Q: The target is the Clostridium sporulation protein YqfC: MSRLERNKESKLEKLDIPKDIVLSFPKIEIIGRNEIRIENHKGIIIFDKQEIKLKTKVGVLKILGDNFNLLFMGGETLIIEGDLKSLEYEGGK

The starting design is an 88-residue minibinder: MEKEITEKELDVAIALIFNFKDFNPEKAIEVAIEQIEKVKEQPPEELKEKVKERIEKYKKKPIGVRIPKEYNEFAFEFYKQLVKLANQ

The predicted pose of the binder on its target:
Amino acid sequence: MSRLERNKESKLEKLDIPKDIVLSFPKIEIIGRNEIRIENHKGIIIFDKQEIKLKTKVGVLKILGDNFNLLFMGGETLIIEGDLKSLEYEGGK
Amino acid sequence: MEKEITEKELDVAIALIFNFKDFNPEKAIEVAIEQIEKVKEQPPEELKEKVKERIEKYKKKPIGVRIPKEYNEFAFEFYKQLVKLANQ
């Protein structure tokens, strides 16, 4: 098991297979405090200058800030610019 | 405020519909025409062919849309209409 697991992991790194494709987990990148990129969201719940809320496979993502602008949208990807204050999962309740 | 929808605004509207939490692909064209009419003064008949073409293009390849700051007010207004529709 340990030897097979190392070989499997090494092959995946060489093939550069993204794990989020298999699981469709959200991928969040934050650049400084002014740009947020979200991949693999499952829909926009709230879209406002001070709040963006997204469905994801692992819960509802709540993003709070000021002066939000949507720079890019498509293919389950969002790029947001603005003054980021907080980012949290509210859970699925 | 422009009375008729621009090509960029149409691209933004279609992308918002496809990214909406309650998206229904079977009604996408109908929703687009109805909700654009609520934020623009453009007759639905003039929109029909443009909307159909854009939706079919988006279905085949959901190419993203860049949104200049001046179009974000349209995006916020259009999204409000989508939310109102979902709450009916």
């Amino acid at each position: 098991m340990s030897r097979l697991e190392r070989n499997k992991e090494s092959k995946l790194e060489k093939l550069d297979i993204p794990k989020d494709i298999v699981l469709s987990f959200p991928k969040i990148e934050i650049i400084g405090r002014n740009e947020i990129r979200i991949e693999n969201h499952k829909g926009i719940i709230i879209f406002d200058k001070q709040e963006i809320k997204l469905k994801t496979k692992v819960g509802v993502l709540k993003i709070l800030g000021d002066n939000f602008n949507l720079l890019f949208m498509g293919g389950e990807t969002l790029i947001i610019e603005g003054d980021l204050k907080s980012l949290e999962y509210e859970g699925g309740k | 405020m422009e009375k008729e929808i621009t090509e960029k605004e149409l691209d933004v509207a279609i992308a918002l519909i496809f990214n909406f939490k309650d998206f229904n692909p079977e009604k996408a064209i109908e929703v687009a025409i109805e909700q654009i009419e609520k934020v623009k003064e453009q007759p639905p008949e003039e929109l029909k062919e443009k909307v159909k073409e854009r939706i079919e293009k988006y279905k085949k390849k959901p190419i993203g849309v860049r949104i200049p700051k001046e179009y974000n007010e349209f995006a916020f207004e259009f999204y409000k209409q989508l939310v109102k529709l979902a709450n009916q």

How does it sit?

A: All structures and effects here are computed predictions, with no binding measured. The binder's strand pairs with the target through backbone hydrogen bonds, Val65 to target Met73 and Ile67 to target Leu71. Its first helix lies against target Met73, while its fourth covers target Ile44 through Lys49.

Q: Call the best binder so far the template. Its Leu16 touches target Phe47 and Met73, and its Phe76 touches target Phe47, Asp48 and Lys49. Does the L16R/F76L mutant gain or lose affinity?

A: It loses a great deal of predicted affinity, so the template stays. No reliable pose emerges. Burying a charge or removing a ring could be responsible, but this mutant cannot separate them.

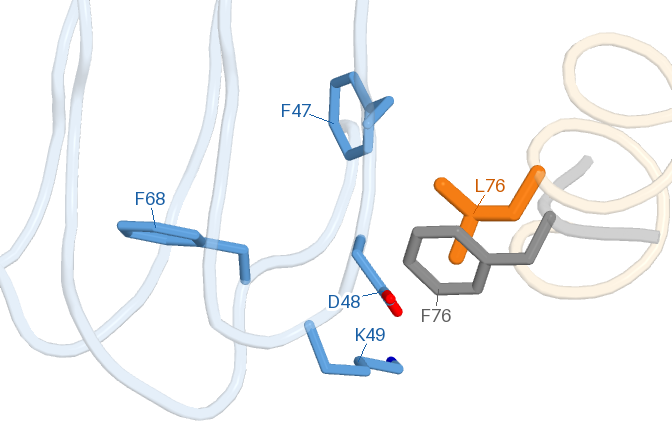
F76L with target Phe47, Asp48, Lys49 and Phe68, the old side chain gray, the new orange and target residues blue. Each close-up shows one of several predicted models, with close polar atoms joined by dashes; the text follows the consensus of the predictions, so the two can differ.

Q: Binder Ile67 rests against target Leu70 and Met73. Does I67V reduce the binder's hold?

A: No, the modelled hold becomes firmer, and this becomes the template. Val67 keeps the backbone bond and meets target Leu70 and Leu71. The binder shifts, its Asn19 leaving target His41 and its Lys21 forming a salt bridge with target Glu76. A smaller hydrophobic side chain may let the strands settle together.

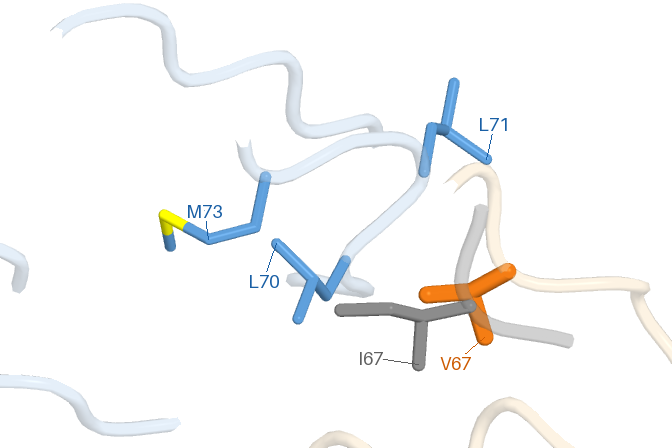
I67V with target Leu70, Leu71 and Met73.

Q: With binder Val67 on those leucines, Phe76 also reaches target Phe68 and Asn69. I need something at least as good as the template. Does V67Y/F76K clear that bar?

A: No, it is predicted to fall far short, with no dependable placement. Tyrosine may crowd the strand and lysine may suit the aromatic patch poorly, though neither can be blamed individually.

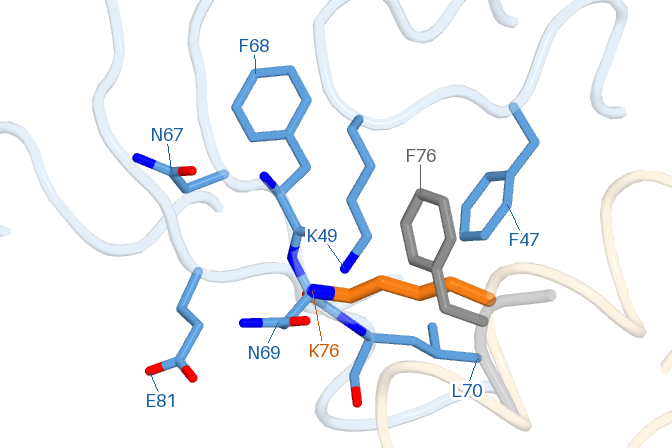
F76K, laid onto the earlier pose, with target residues including Phe47, Lys49, Phe68 and Leu70.

Q: Lys38, in the binder's second helix, has no lasting target contact. Would K38L be a gain or a loss?

A: Neither, by prediction, and it is left out. Leucine makes no lasting contact either, which probably explains the indifference.

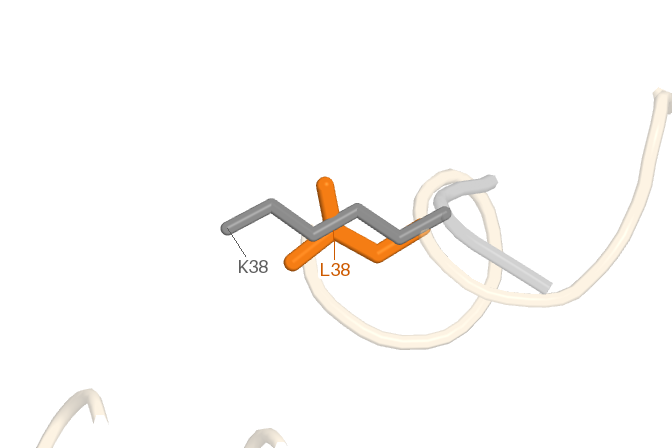
K38L, with no target residue near enough to draw.

Q: Can V67K, at the strand position touching target Leu70 and Leu71, be regarded as beneficial?

A: No, it is computed to be highly detrimental. No convincing pose remains, probably because lysine brings length and charge where a compact, nonpolar group fits.

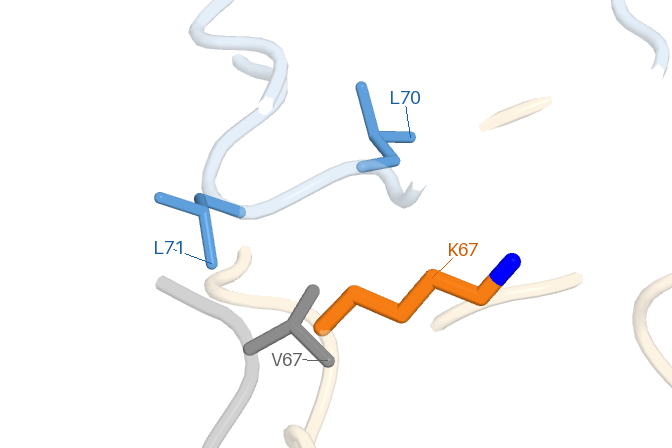
V67K with target Leu70 and Leu71.

Q: Binder Phe76 spans target Phe47 through Lys49, plus Phe68 and Asn69. Tell me whether F76M gains or loses affinity.

A: It loses predicted affinity. Methionine reaches target Leu70 but leaves Asp48, and binder Lys80 comes off target Phe47. A flexible chain seems a poor substitute for a broad ring among aromatic neighbors.

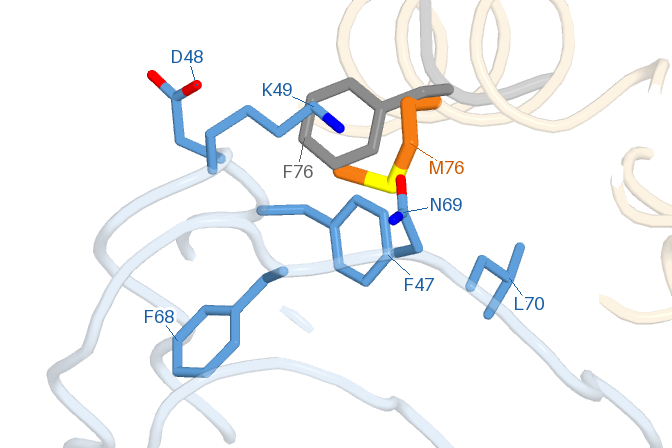
F76M, the old binder laid onto the new pose, with target residues including Phe47, Asp48 and Leu70.

Q: Asn87, in the binder's fourth helix, hydrogen-bonds to the backbone of target Ile44 and Ile45. Does N87Q weaken the hold?

A: Yes, the expected hold is reduced. Glutamine finds no steady contact, and the binder shifts, losing its salt bridge to target Glu76. The extra methylene probably carries the amide out of bonding position.

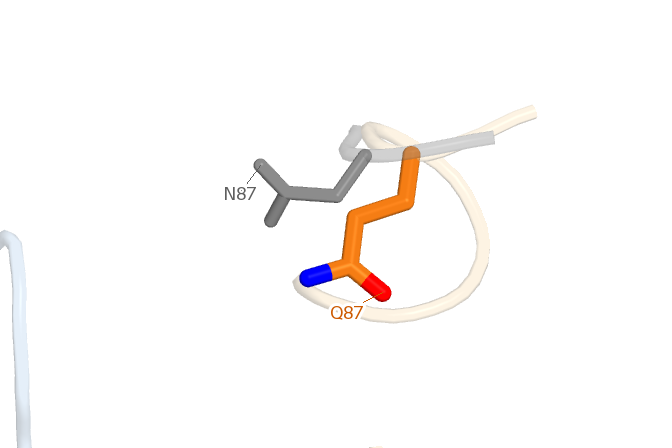
N87Q, the old binder laid onto the new pose, with no target residue near enough to draw.

Q: Val83, on the same helix, lies against target Ile44 through Phe47. Does V83I at least match the template?

A: No, it falls short in the prediction. Isoleucine retains only target Ile44 and Ile46, and binder Asn87 loses its bond to target Ile44. The added bulk may prop the helix away.

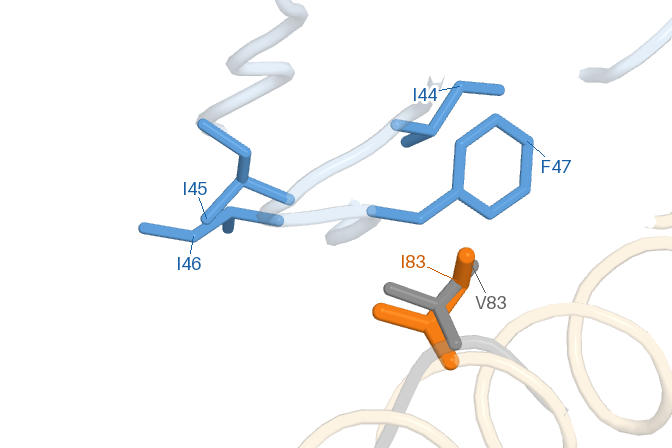
V83I with target Ile44, Ile45, Ile46 and Phe47.

Q: Would N87H, replacing the amide bonded to target Ile44 and Ile45, be a gain or a loss?

A: A predicted loss. Histidine makes no lasting contact, and the pose shifts as with glutamine. Both can form hydrogen bonds, so asparagine's reach and shape seem to be what matters.

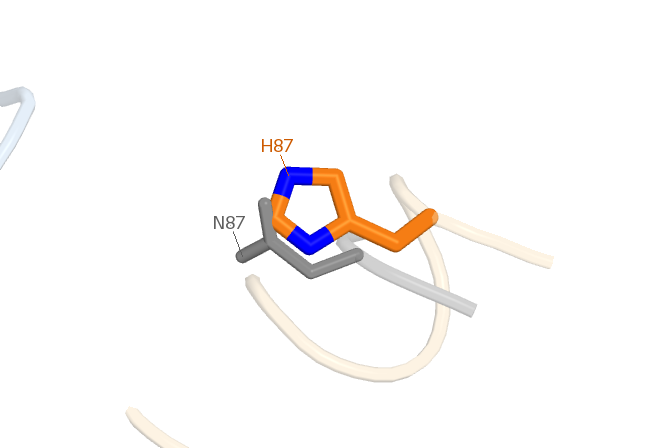
N87H, the old binder laid onto the new pose, with no target residue in drawing range.

Q: Is V83A, which trims the side chain lying on target Ile44 through Phe47, beneficial?

A: No, it is computed to be inconsequential, and the template stays. Alanine gives up those contacts, while a shift brings binder Ala15 onto target Met73 and binder Asn19 onto target His41, perhaps compensating. This position apparently tolerates less bulk better than more.

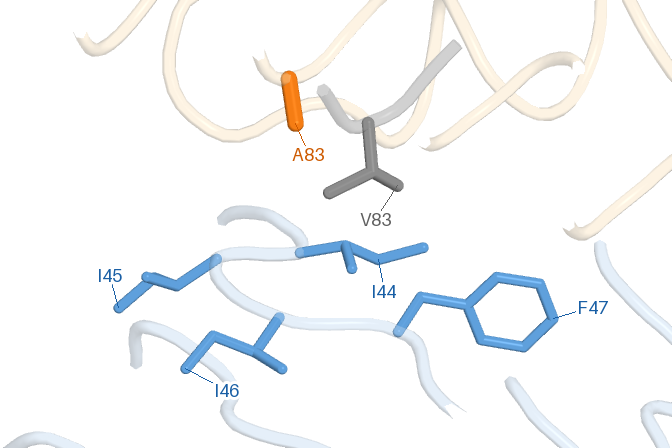
V83A with target Ile44, Ile45, Ile46 and Phe47.

Q: Leu16, in the template's first helix, touches target Met73. Does L16R alone gain or lose affinity?

A: Predicted affinity drops sharply, and no trustworthy pose is found. Arginine alone therefore suffices to disrupt this template, probably by pushing a charge against a nonpolar surface.

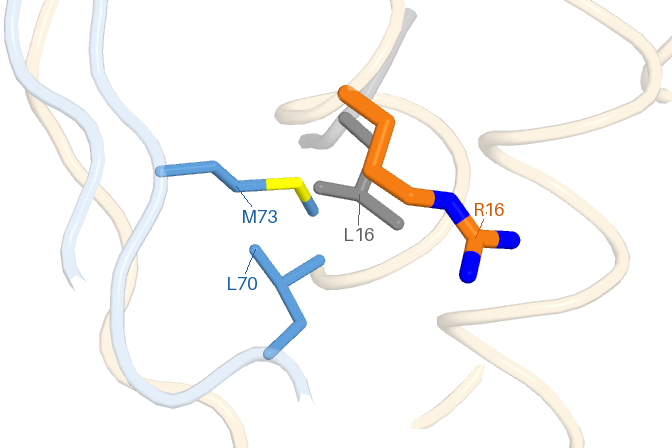
L16R with target Leu70 and Met73.

Q: Binder Val65 both bonds to the backbone of target Met73 and nestles against that residue. Does V65S reduce the hold?

A: Yes, the modelled hold is greatly reduced. Serine keeps the backbone bond but loses the packing, and the binder shifts. Strand pairing apparently needs nonpolar support, and serine also favors strands less than valine does.

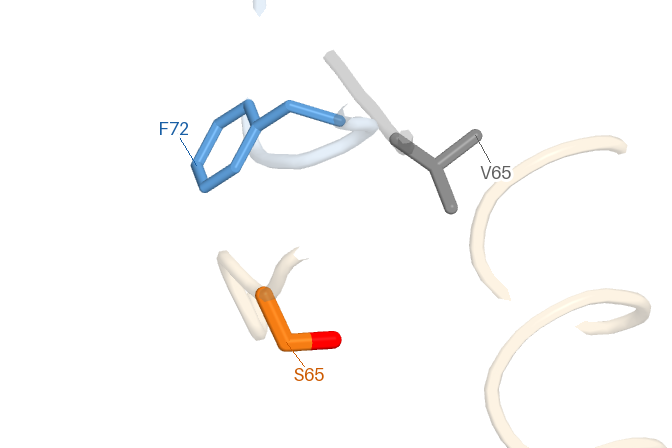
V65S, the old binder laid onto the new pose, with target Phe72.

Q: Does V65I, at that same contact with target Met73, meet the template's standard?

A: No, it is expected to fall short. Isoleucine also keeps the backbone bond, loses the packing and shifts the pose. Its hydrophobic, strand-favoring character may explain why it costs less than serine, but valine's size seems to fit best.

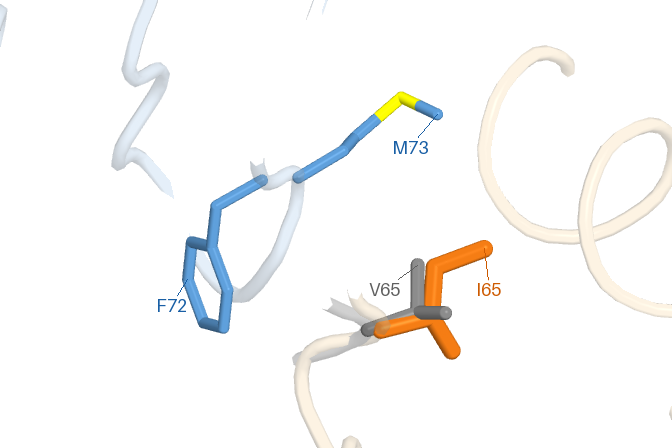
V65I with target Phe72 and Met73.

Q: Arg66, in the binder's strand, only grazes target Leu71 and Phe72. Would R66L be a gain or a loss?

A: Neither one, as modelled, so arginine stays. Leucine brushes the same residues. Side chains alternate sides along a strand, so this one probably points away from the main contact.

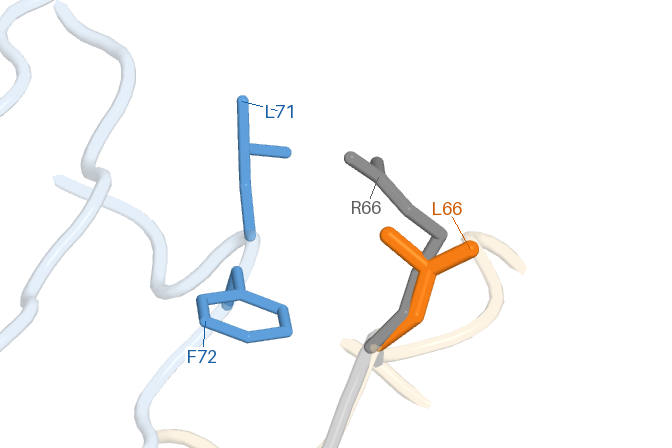
R66L with target Leu71 and Phe72.

Q: Neither Ala15 in the template's first helix nor Asn24 in a loop touches the target steadily. Can A15N/N24P be considered beneficial?

A: Yes, it is predicted to be beneficial and becomes the template. Neither new residue makes steady contact. Binder Asn19 gains target Met73, binder Lys21 leaves target Lys42 and Glu76, and binder Tyr79 leaves target Ile44. These changes don't explain the gain. Proline might stiffen the loop, but neither replacement can be credited alone.

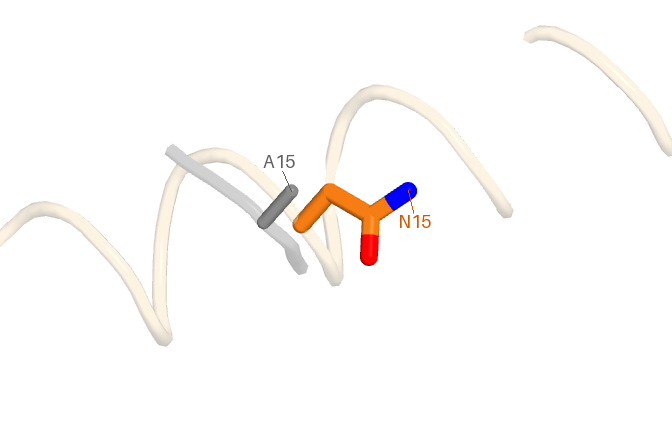
A15N, with no target residue close enough to show.

Q: Binder Tyr71 sits in a loop without lasting target contact. Does Y71A gain or lose affinity?

A: It gains predicted affinity and is carried forward. Alanine has no lasting contact either, although binder Tyr79 returns to target Ile44. Any effect is probably indirect, and the contacts leave its cause unclear.

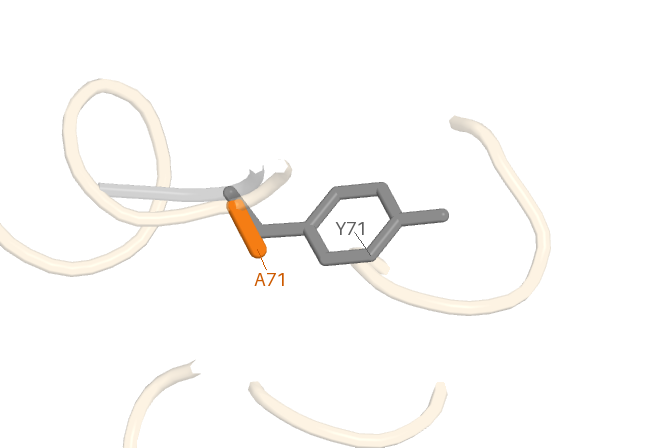
Y71A, with no target residue near enough to draw.

Q: Which design is best overall?

A: The A15N/N24P/I67V/Y71A mutant, predicted to bind far better than the start, with a confidently modelled interface: MEKEITEKELDVAINLIFNFKDFPPEKAIEVAIEQIEKVKEQPPEELKEKVKERIEKYKKKPIGVRVPKEANEFAFEFYKQLVKLANQ

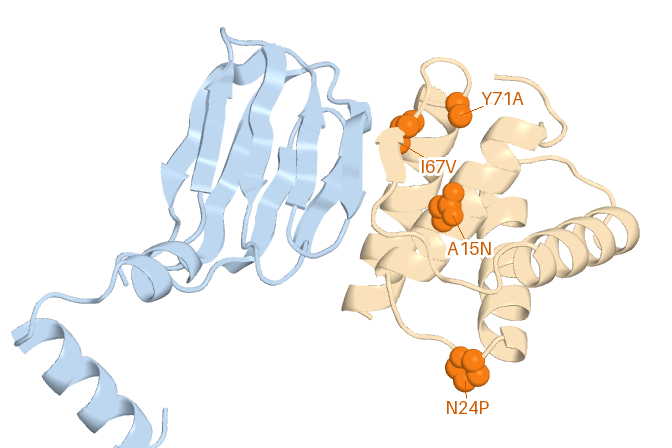
The whole complex, target pale blue and binder pale orange, with side chains that differ from the start as orange spheres.

Q: What does this target want from a binder?

A: The predictions favor a strand paired with target Leu71 and Met73, carrying compact valines at binder positions 65 and 67, with binder Leu16 and Asn19 also covering target Met73.

Along the binder's fourth helix, they favor aromatic Phe76 against target Phe47 and Phe68, valine or alanine at 83, and Asn87 bonded to the backbone of target Ile44 and Ile45. Binder Tyr79 adds hydrophobic contact and binder Lys80 forms a salt bridge with target Asp48, though no mutant tests either.

They disfavor long, positively charged side chains at binder positions 16 and 67, extra bulk at 65 or 83, serine at 65, methionine at 76, and larger polar residues at 87. Replacements outside the contact surface can also improve predicted binding.